# Tuning a minibinder against a phage protein

An aspartate on a loop of the target, a phage protein, offers its negative charge at one side of the binding site, beside a patch of aromatic and aliphatic side chains. The starting design, a 92-residue helical minibinder, lies across both. Every structure and every change in binding described here comes from computation, not experiment.

Target sequence: MKYYHVTPVKNMVAIQKDGLKPETFLAENIELARAFAVLYGWSPYALFEVNISSNAVVISDDHNEEYFKALLKTDSAKCYMTFNDIAKENLTLLGVWEFDRP

Starting binder: SESEDTEEILIRLQLILPYLENTPNPSRRVLRRIFEELKELAKKFSPELVPIVDRAEITKEGLIELAEFLLRYAGGEEFDVPEFLREIFRRQ

This is the structural model for those sequences.
Amino acid sequence: MKYYHVTPVKNMVAIQKDGLKPETFLAENIELARAFAVLYGWSPYALFEVNISSNAVVISDDHNEEYFKALLKTDSAKCYMTFNDIAKENLTLLGVWEFDRP
Amino acid sequence: SESEDTEEILIRLQLILPYLENTPNPSRRVLRRIFEELKELAKKFSPELVPIVDRAEITKEGLIELAEFLLRYAGGEEFDVPEFLREIFRRQ
């Protein structure tokens, strides 16, 4: 399964070297991950694709799915929490971005 | 530039407030992240506000009040900042 993680760019190198820690929160899609960066003011942000088994995560409503479904005008805005470390080999840096406009 | 910073700050606050108002029970993790963002916004306006912001309660209601304060301050409303802050953060 593919999941998505956003983080302030200052964390990018450590994540590329050491992977993700346990209890990391993952978005089901890129648009939701970007919305997290927008809410928390993370610009520039690094976006990772996370390729792990669905058995390695648990669904979470920590973010408030109903709010993001309305914000993004979508039927699903699911977030997940990891049980264990995620090895760097399961991570793909998709890019580093700033918000489109102030 | 100060006008670009002010515009960014207003946009940020207008995103934060609806999230808090529409999230009945925000987790401690989410509240701490929003608090750190509000502190960085306060620092951009007036670094002397940071110690006062640090005394805010990290609760949904406390962060709504802080965000509303910063929104009015960034919007250029004139008010007695020491008196306003004393009323908002007297719980300390």

Each candidate carries mutations in the binder and is compared with the current lead, initially the starting design.

## S27H

S27H is predicted to weaken binding sharply. Binder Ser27, in the loop between helices 1 and 2, hydrogen-bonds to target Asp62. Histidine keeps that bond and adds contact with target Phe25, but binder Arg29 loses its salt bridge to Asp62. The larger ring may disturb the polar arrangement around the aspartate.

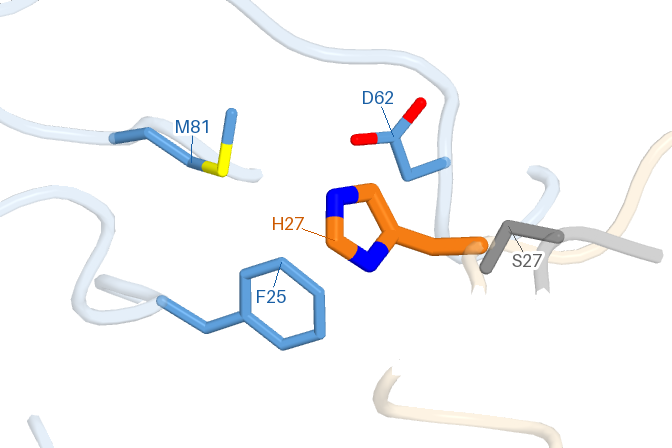
S27H near target Phe25, Asp62 and Met81, with the old side chain gray, the new one orange and target residues blue. In every panel, a dashed line is a polar contact in that particular model; only those that persist from model to model count as bonds in the text.

## Y19F

Y19F is far inferior by the score. On helix 1, binder Tyr19 rests against target Leu39, Tyr67 and Phe68 and hydrogen-bonds to the backbone of target His63. Phenylalanine preserves the packing but loses that bond, and binder Thr23 loses its bond to target Asn64. The hydroxyl probably helps position this stretch.

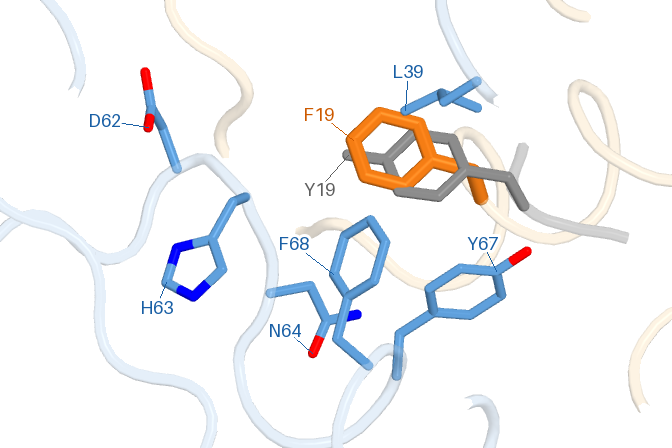
Y19F among target Leu39, His63, Tyr67 and Phe68.

## N22V

N22V leaves predicted binding about where it was, and is not kept. Binder Asn22, at the end of helix 1, makes a backbone hydrogen bond to target Asn64 and leans on target Tyr67. Valine retains only the Tyr67 contact, which suggests that the bond is dispensable.

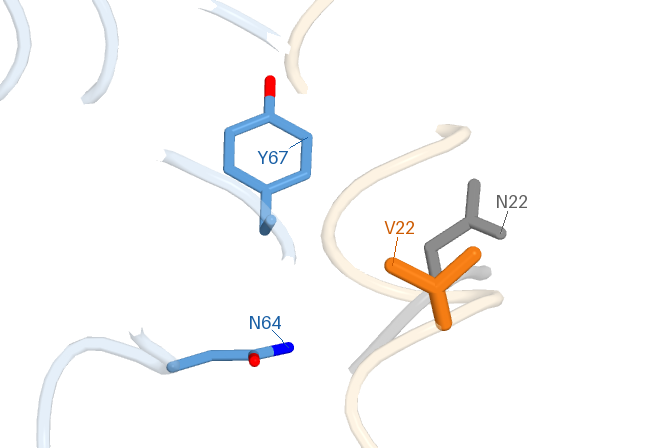
N22V beside target Asn64 and Tyr67.

## R12T/N22F

Together, R12T and N22F are predicted to weaken binding greatly. In the current lead, binder Arg12 reaches from helix 1 to the backbone of target Val38 and Leu39, while binder Asn22 meets target Asn64 and Tyr67. The candidate cannot be placed reliably, so neither the shorter threonine nor the bulkier phenylalanine can be singled out.

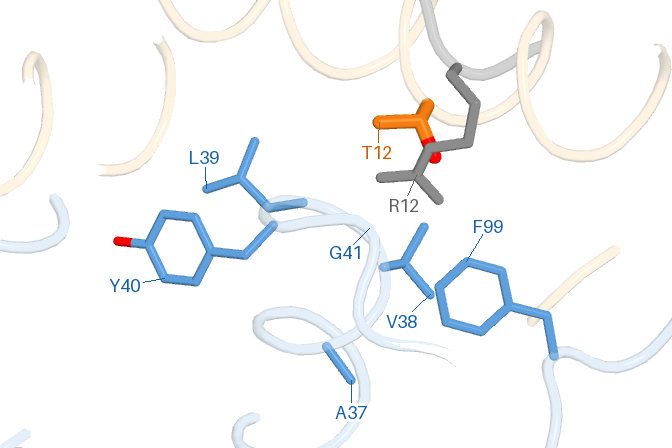
R12T near target Val38, Leu39, Tyr40 and Phe99.

## T23P

By the score, T23P is markedly inferior. Binder Thr23, in the loop after helix 1, touches and hydrogen-bonds to target Asn64. With proline, the binding mode becomes uncertain. Proline lacks a hydroxyl and restricts the backbone, and either could unsettle this turn.

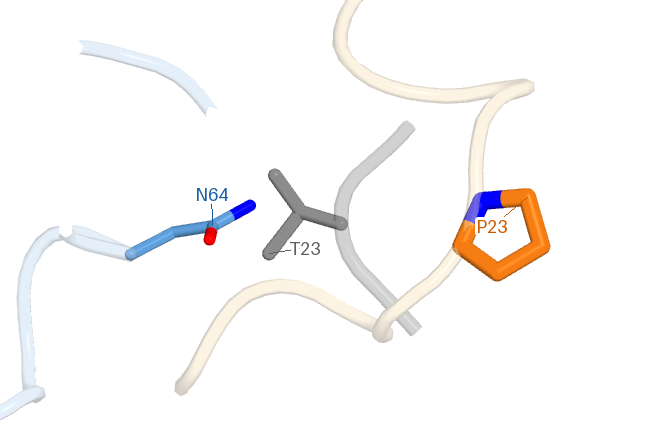
T23P beside target Asn64, with the variant laid onto the earlier design's pose.

## R12A

R12A is predicted to weaken binding severely, and the model settles on no convincing orientation. Alanine cannot supply the hydrogen bonds that binder Arg12 makes to the backbone of target Val38 and Leu39. Removing the arginine is thus damaging on its own.

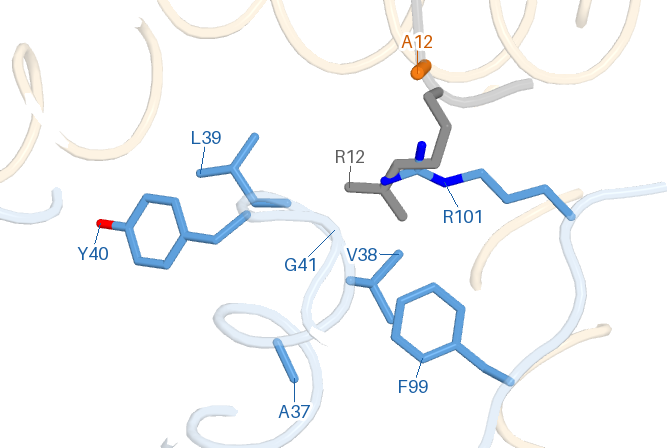
R12A near target Val38, Leu39, Phe99 and Arg101.

## L15F

L15F is predicted to strengthen binding and becomes the current lead. Binder Leu15, on helix 1, only grazes target Val38, Leu39 and Tyr67. Phenylalanine makes firm contact with Val38, presumably filling hydrophobic space that leucine leaves open.

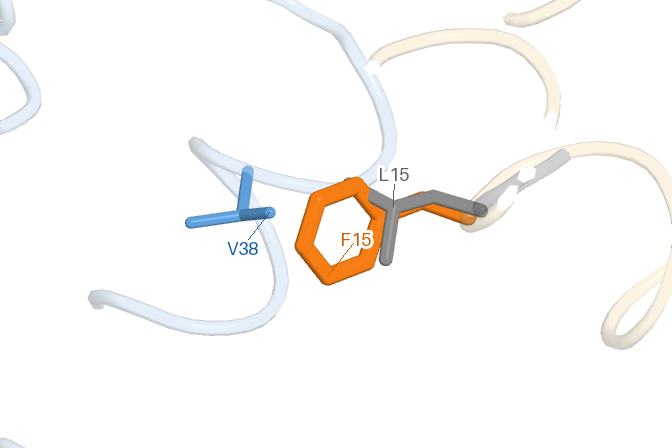
L15F next to target Val38.

## T23H/E37V

The T23H/E37V candidate is much inferior by the score. Binder His23 stays against target Asn64 but trades threonine's hydrogen bond there for one to the backbone of target Asp62. On helix 2, binder Val37 touches target Tyr40, as the glutamate did. These modest changes do not show which mutation is responsible.

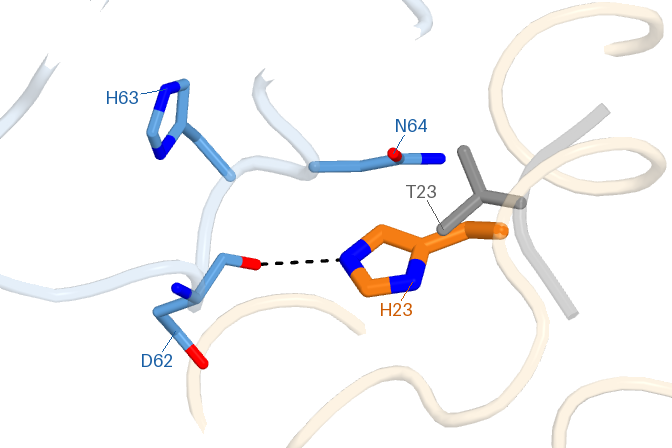
T23H beside target Asp62, His63 and Asn64.

## R12A/R29Q

Combining R12A with R29Q is predicted to weaken binding drastically, leaving no dependable model of the complex. In the current lead, binder Arg12 only brushes target Val38, Gly41 and Phe99. Binder Arg29, on helix 2, lies against target Phe25 and forms a salt bridge with target Asp62, which neutral glutamine cannot do. Since R12A was already damaging alone, the cost of R29Q remains unknown.

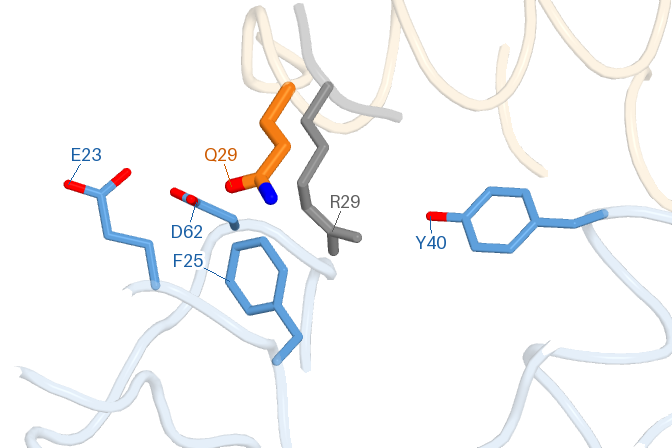
R29Q near target Glu23, Phe25, Tyr40 and Asp62.

## N22S

N22S is inferior by the score. Binder Ser22 keeps the backbone hydrogen bond to target Asn64 but loses contact with target Tyr67. Valine did the reverse at no evident cost, so covering the tyrosine seems to matter more.

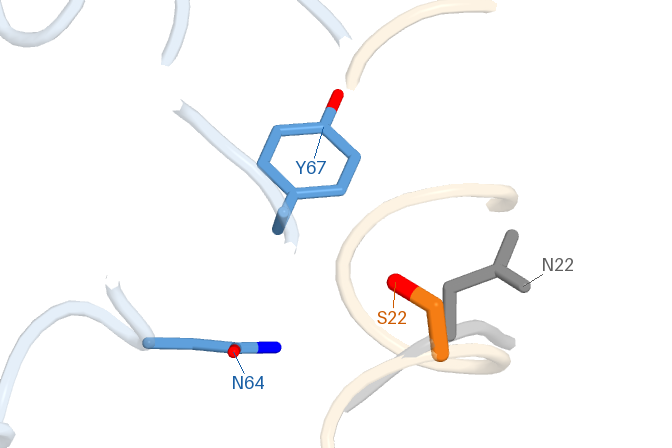
N22S beside target Asn64 and Tyr67.

## E37D

E37D is predicted to weaken binding considerably. Binder Glu37 lies against target Tyr40, whereas the aspartate candidate has no well-defined placement. The charge is unchanged, so the shorter reach may be to blame.

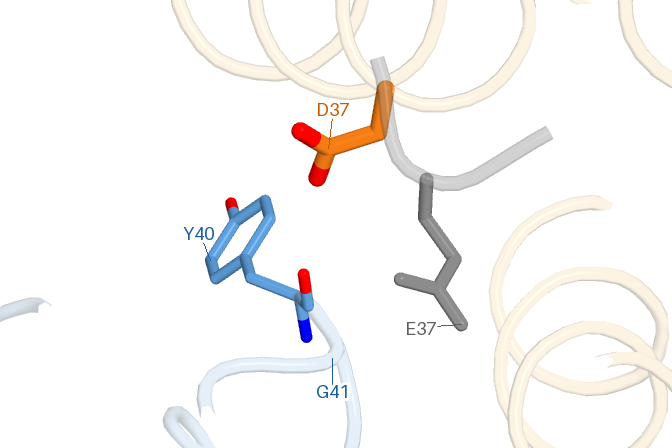
E37D next to target Tyr40 and Gly41.

## E37M

E37M proves far inferior by the score. Binder Met37 preserves the contact with target Tyr40 and adds target Gly41, so lost packing is no explanation. Taken with the aspartate and valine candidates, this hints that the position needs both glutamate's length and its carboxylate.

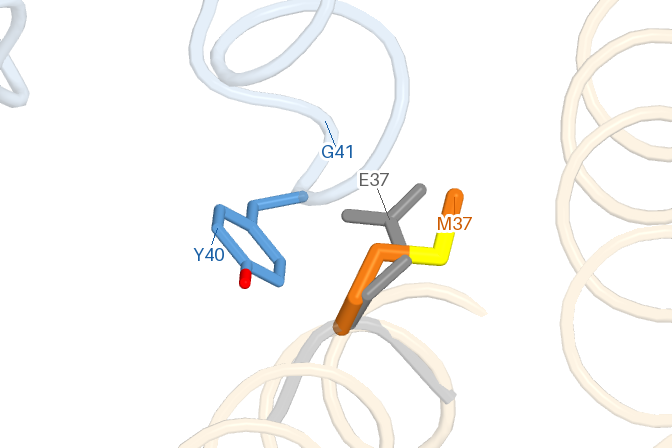
E37M next to target Tyr40 and Gly41.

## V30R

V30R is superior by the score and joins L15F in the current lead. Binder Val30, on helix 2, simply touches target Asp62. Arginine forms a salt bridge with it, hydrogen-bonds to target Tyr40 and lies against target Phe25 and Phe36. A long cationic side chain appears well suited to an acid surrounded by aromatic rings. The binder also shifts, losing the bond from its Tyr19 to target His63 and the contacts of its Thr23 with target Asn64.

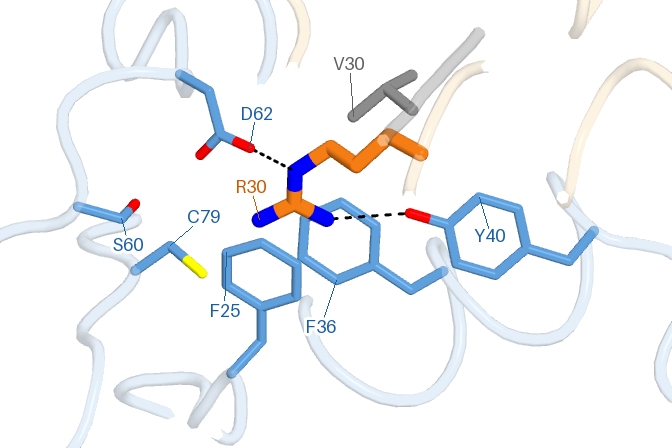
V30R among target Phe25, Phe36, Tyr40 and Asp62.

## K44A/Q92N

The K44A/Q92N pair is predicted to strengthen binding, and both mutations are carried forward. Binder Lys44, on helix 2, sits close to the like charge of target Arg101; alanine removes that charge and touches target Pro102. At the binder's C-terminus, Gln92 has no stable partner, whereas Asn92 rests on target Trp97, bonds to it through the backbone and also hydrogen-bonds to the backbone of target Glu98. Binder Asp5 and Ile9 gain contact with Pro102, and binder Arg12 trades its bond to target Val38 for contact with target Phe99. Relieved repulsion and an anchored terminus are both plausible, but their effects cannot be separated.

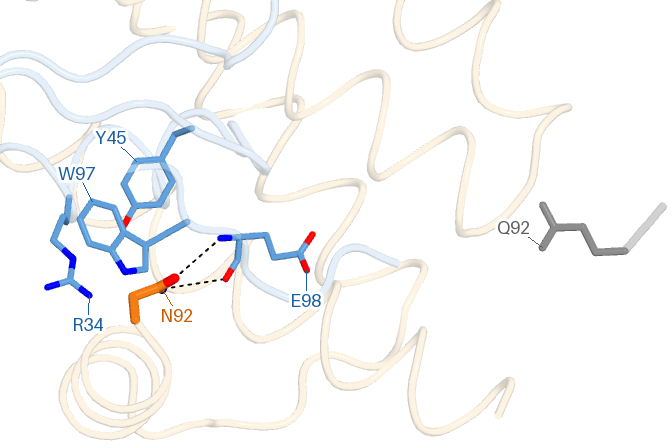
Q92N near target Arg34, Tyr45, Trp97 and Glu98, with the old binder laid onto the new pose.

## F89W

By the score, F89W is about even with the current lead, which stays. Binder Phe89, on helix 5, sits against target Arg34 and Ala35, with a backbone hydrogen bond to Arg34. Tryptophan spreads onto target Glu31 and Leu72 but loses the bond, so gain and loss may cancel.

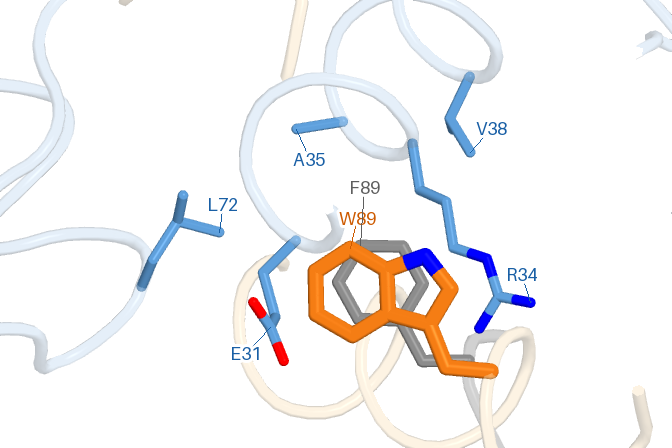
F89W among target Glu31, Arg34, Ala35 and Leu72.

## R12E

R12E is predicted to weaken binding. Binder Arg12 now touches target Phe99 and hydrogen-bonds to the backbone of target Asp100, despite lying near target Arg101. Glutamate removes the like charge but hardly reaches the target, and binder Asp5, Glu8 and Ile9 lose contact with target Pro102. As with alanine, arginine's reach and hydrogen-bond donors seem to be missed.

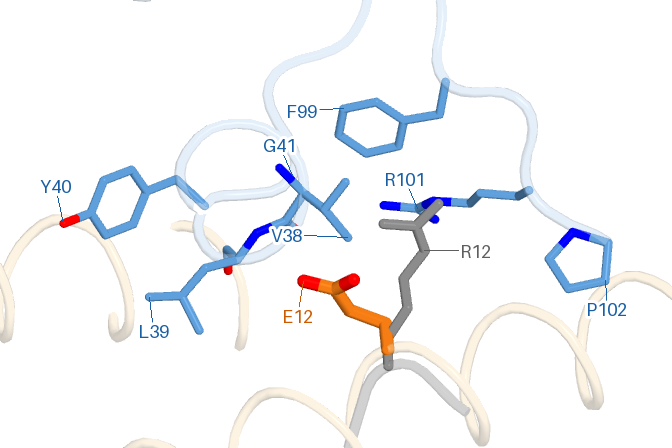
R12E near target Val38, Phe99, Arg101 and Pro102.

## E40D

E40D makes no appreciable difference to predicted binding and is not retained. Binder Glu40, on helix 2, only skims target Arg101, while aspartate forms a salt bridge with it. The contacts do not explain why this brings no gain.

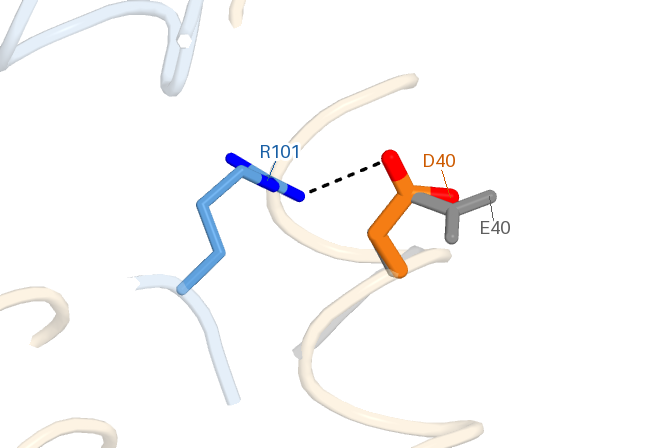
E40D beside target Arg101.

## The resulting design

The best design is L15F/V30R/K44A/Q92N, far superior to the start by the score and with a confidently predicted interface.

Final binder: SESEDTEEILIRLQFILPYLENTPNPSRRRLRRIFEELKELAKAFSPELVPIVDRAEITKEGLIELAEFLLRYAGGEEFDVPEFLREIFRRN

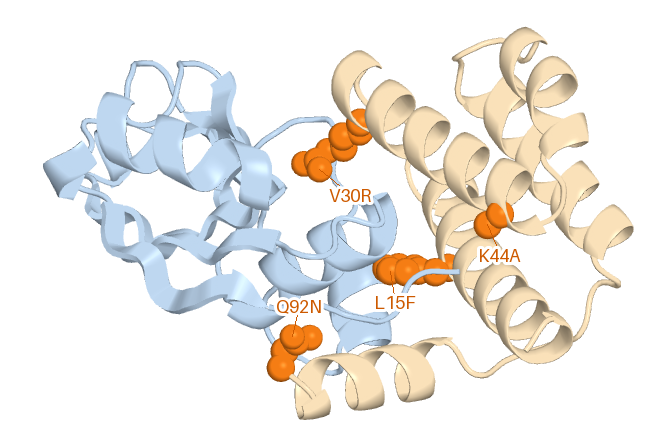
The final complex, with the target pale blue, the binder pale orange and side chains that differ from the start as orange spheres.

## What this target wants from a binder

Around target Asp62, Phe25 and Tyr40, the predictions favor arginine at binder position 30, supported by a small serine at 27 and glutamate at 37. In the final model that glutamate also pairs with target Arg101. Binder Arg29 contacts Phe25, though it was never changed alone.

Over target Val38, Leu39, Tyr67, Phe68 and Leu71, they favor aromatic cover from binder Phe15 and Tyr19, with enough side chain at 22 to meet Tyr67. Binder Phe84, Leu85, Ile88 and Phe89 extend this hydrophobic face from helix 5, where tryptophan at 89 adds no predicted benefit.

Along the target's C-terminal stretch, from Trp97 to Pro102, they favor arginine at binder position 12 and, as a pair, alanine at 44 and asparagine at 92.

In the backgrounds tried, the predictions argue against shortening Arg12 or reversing its charge, removing the Tyr19 hydroxyl, placing serine at 22, proline at 23 or histidine at 27, and replacing Glu37 even with aspartate. Added contacts alone are a poor guide to predicted binding here.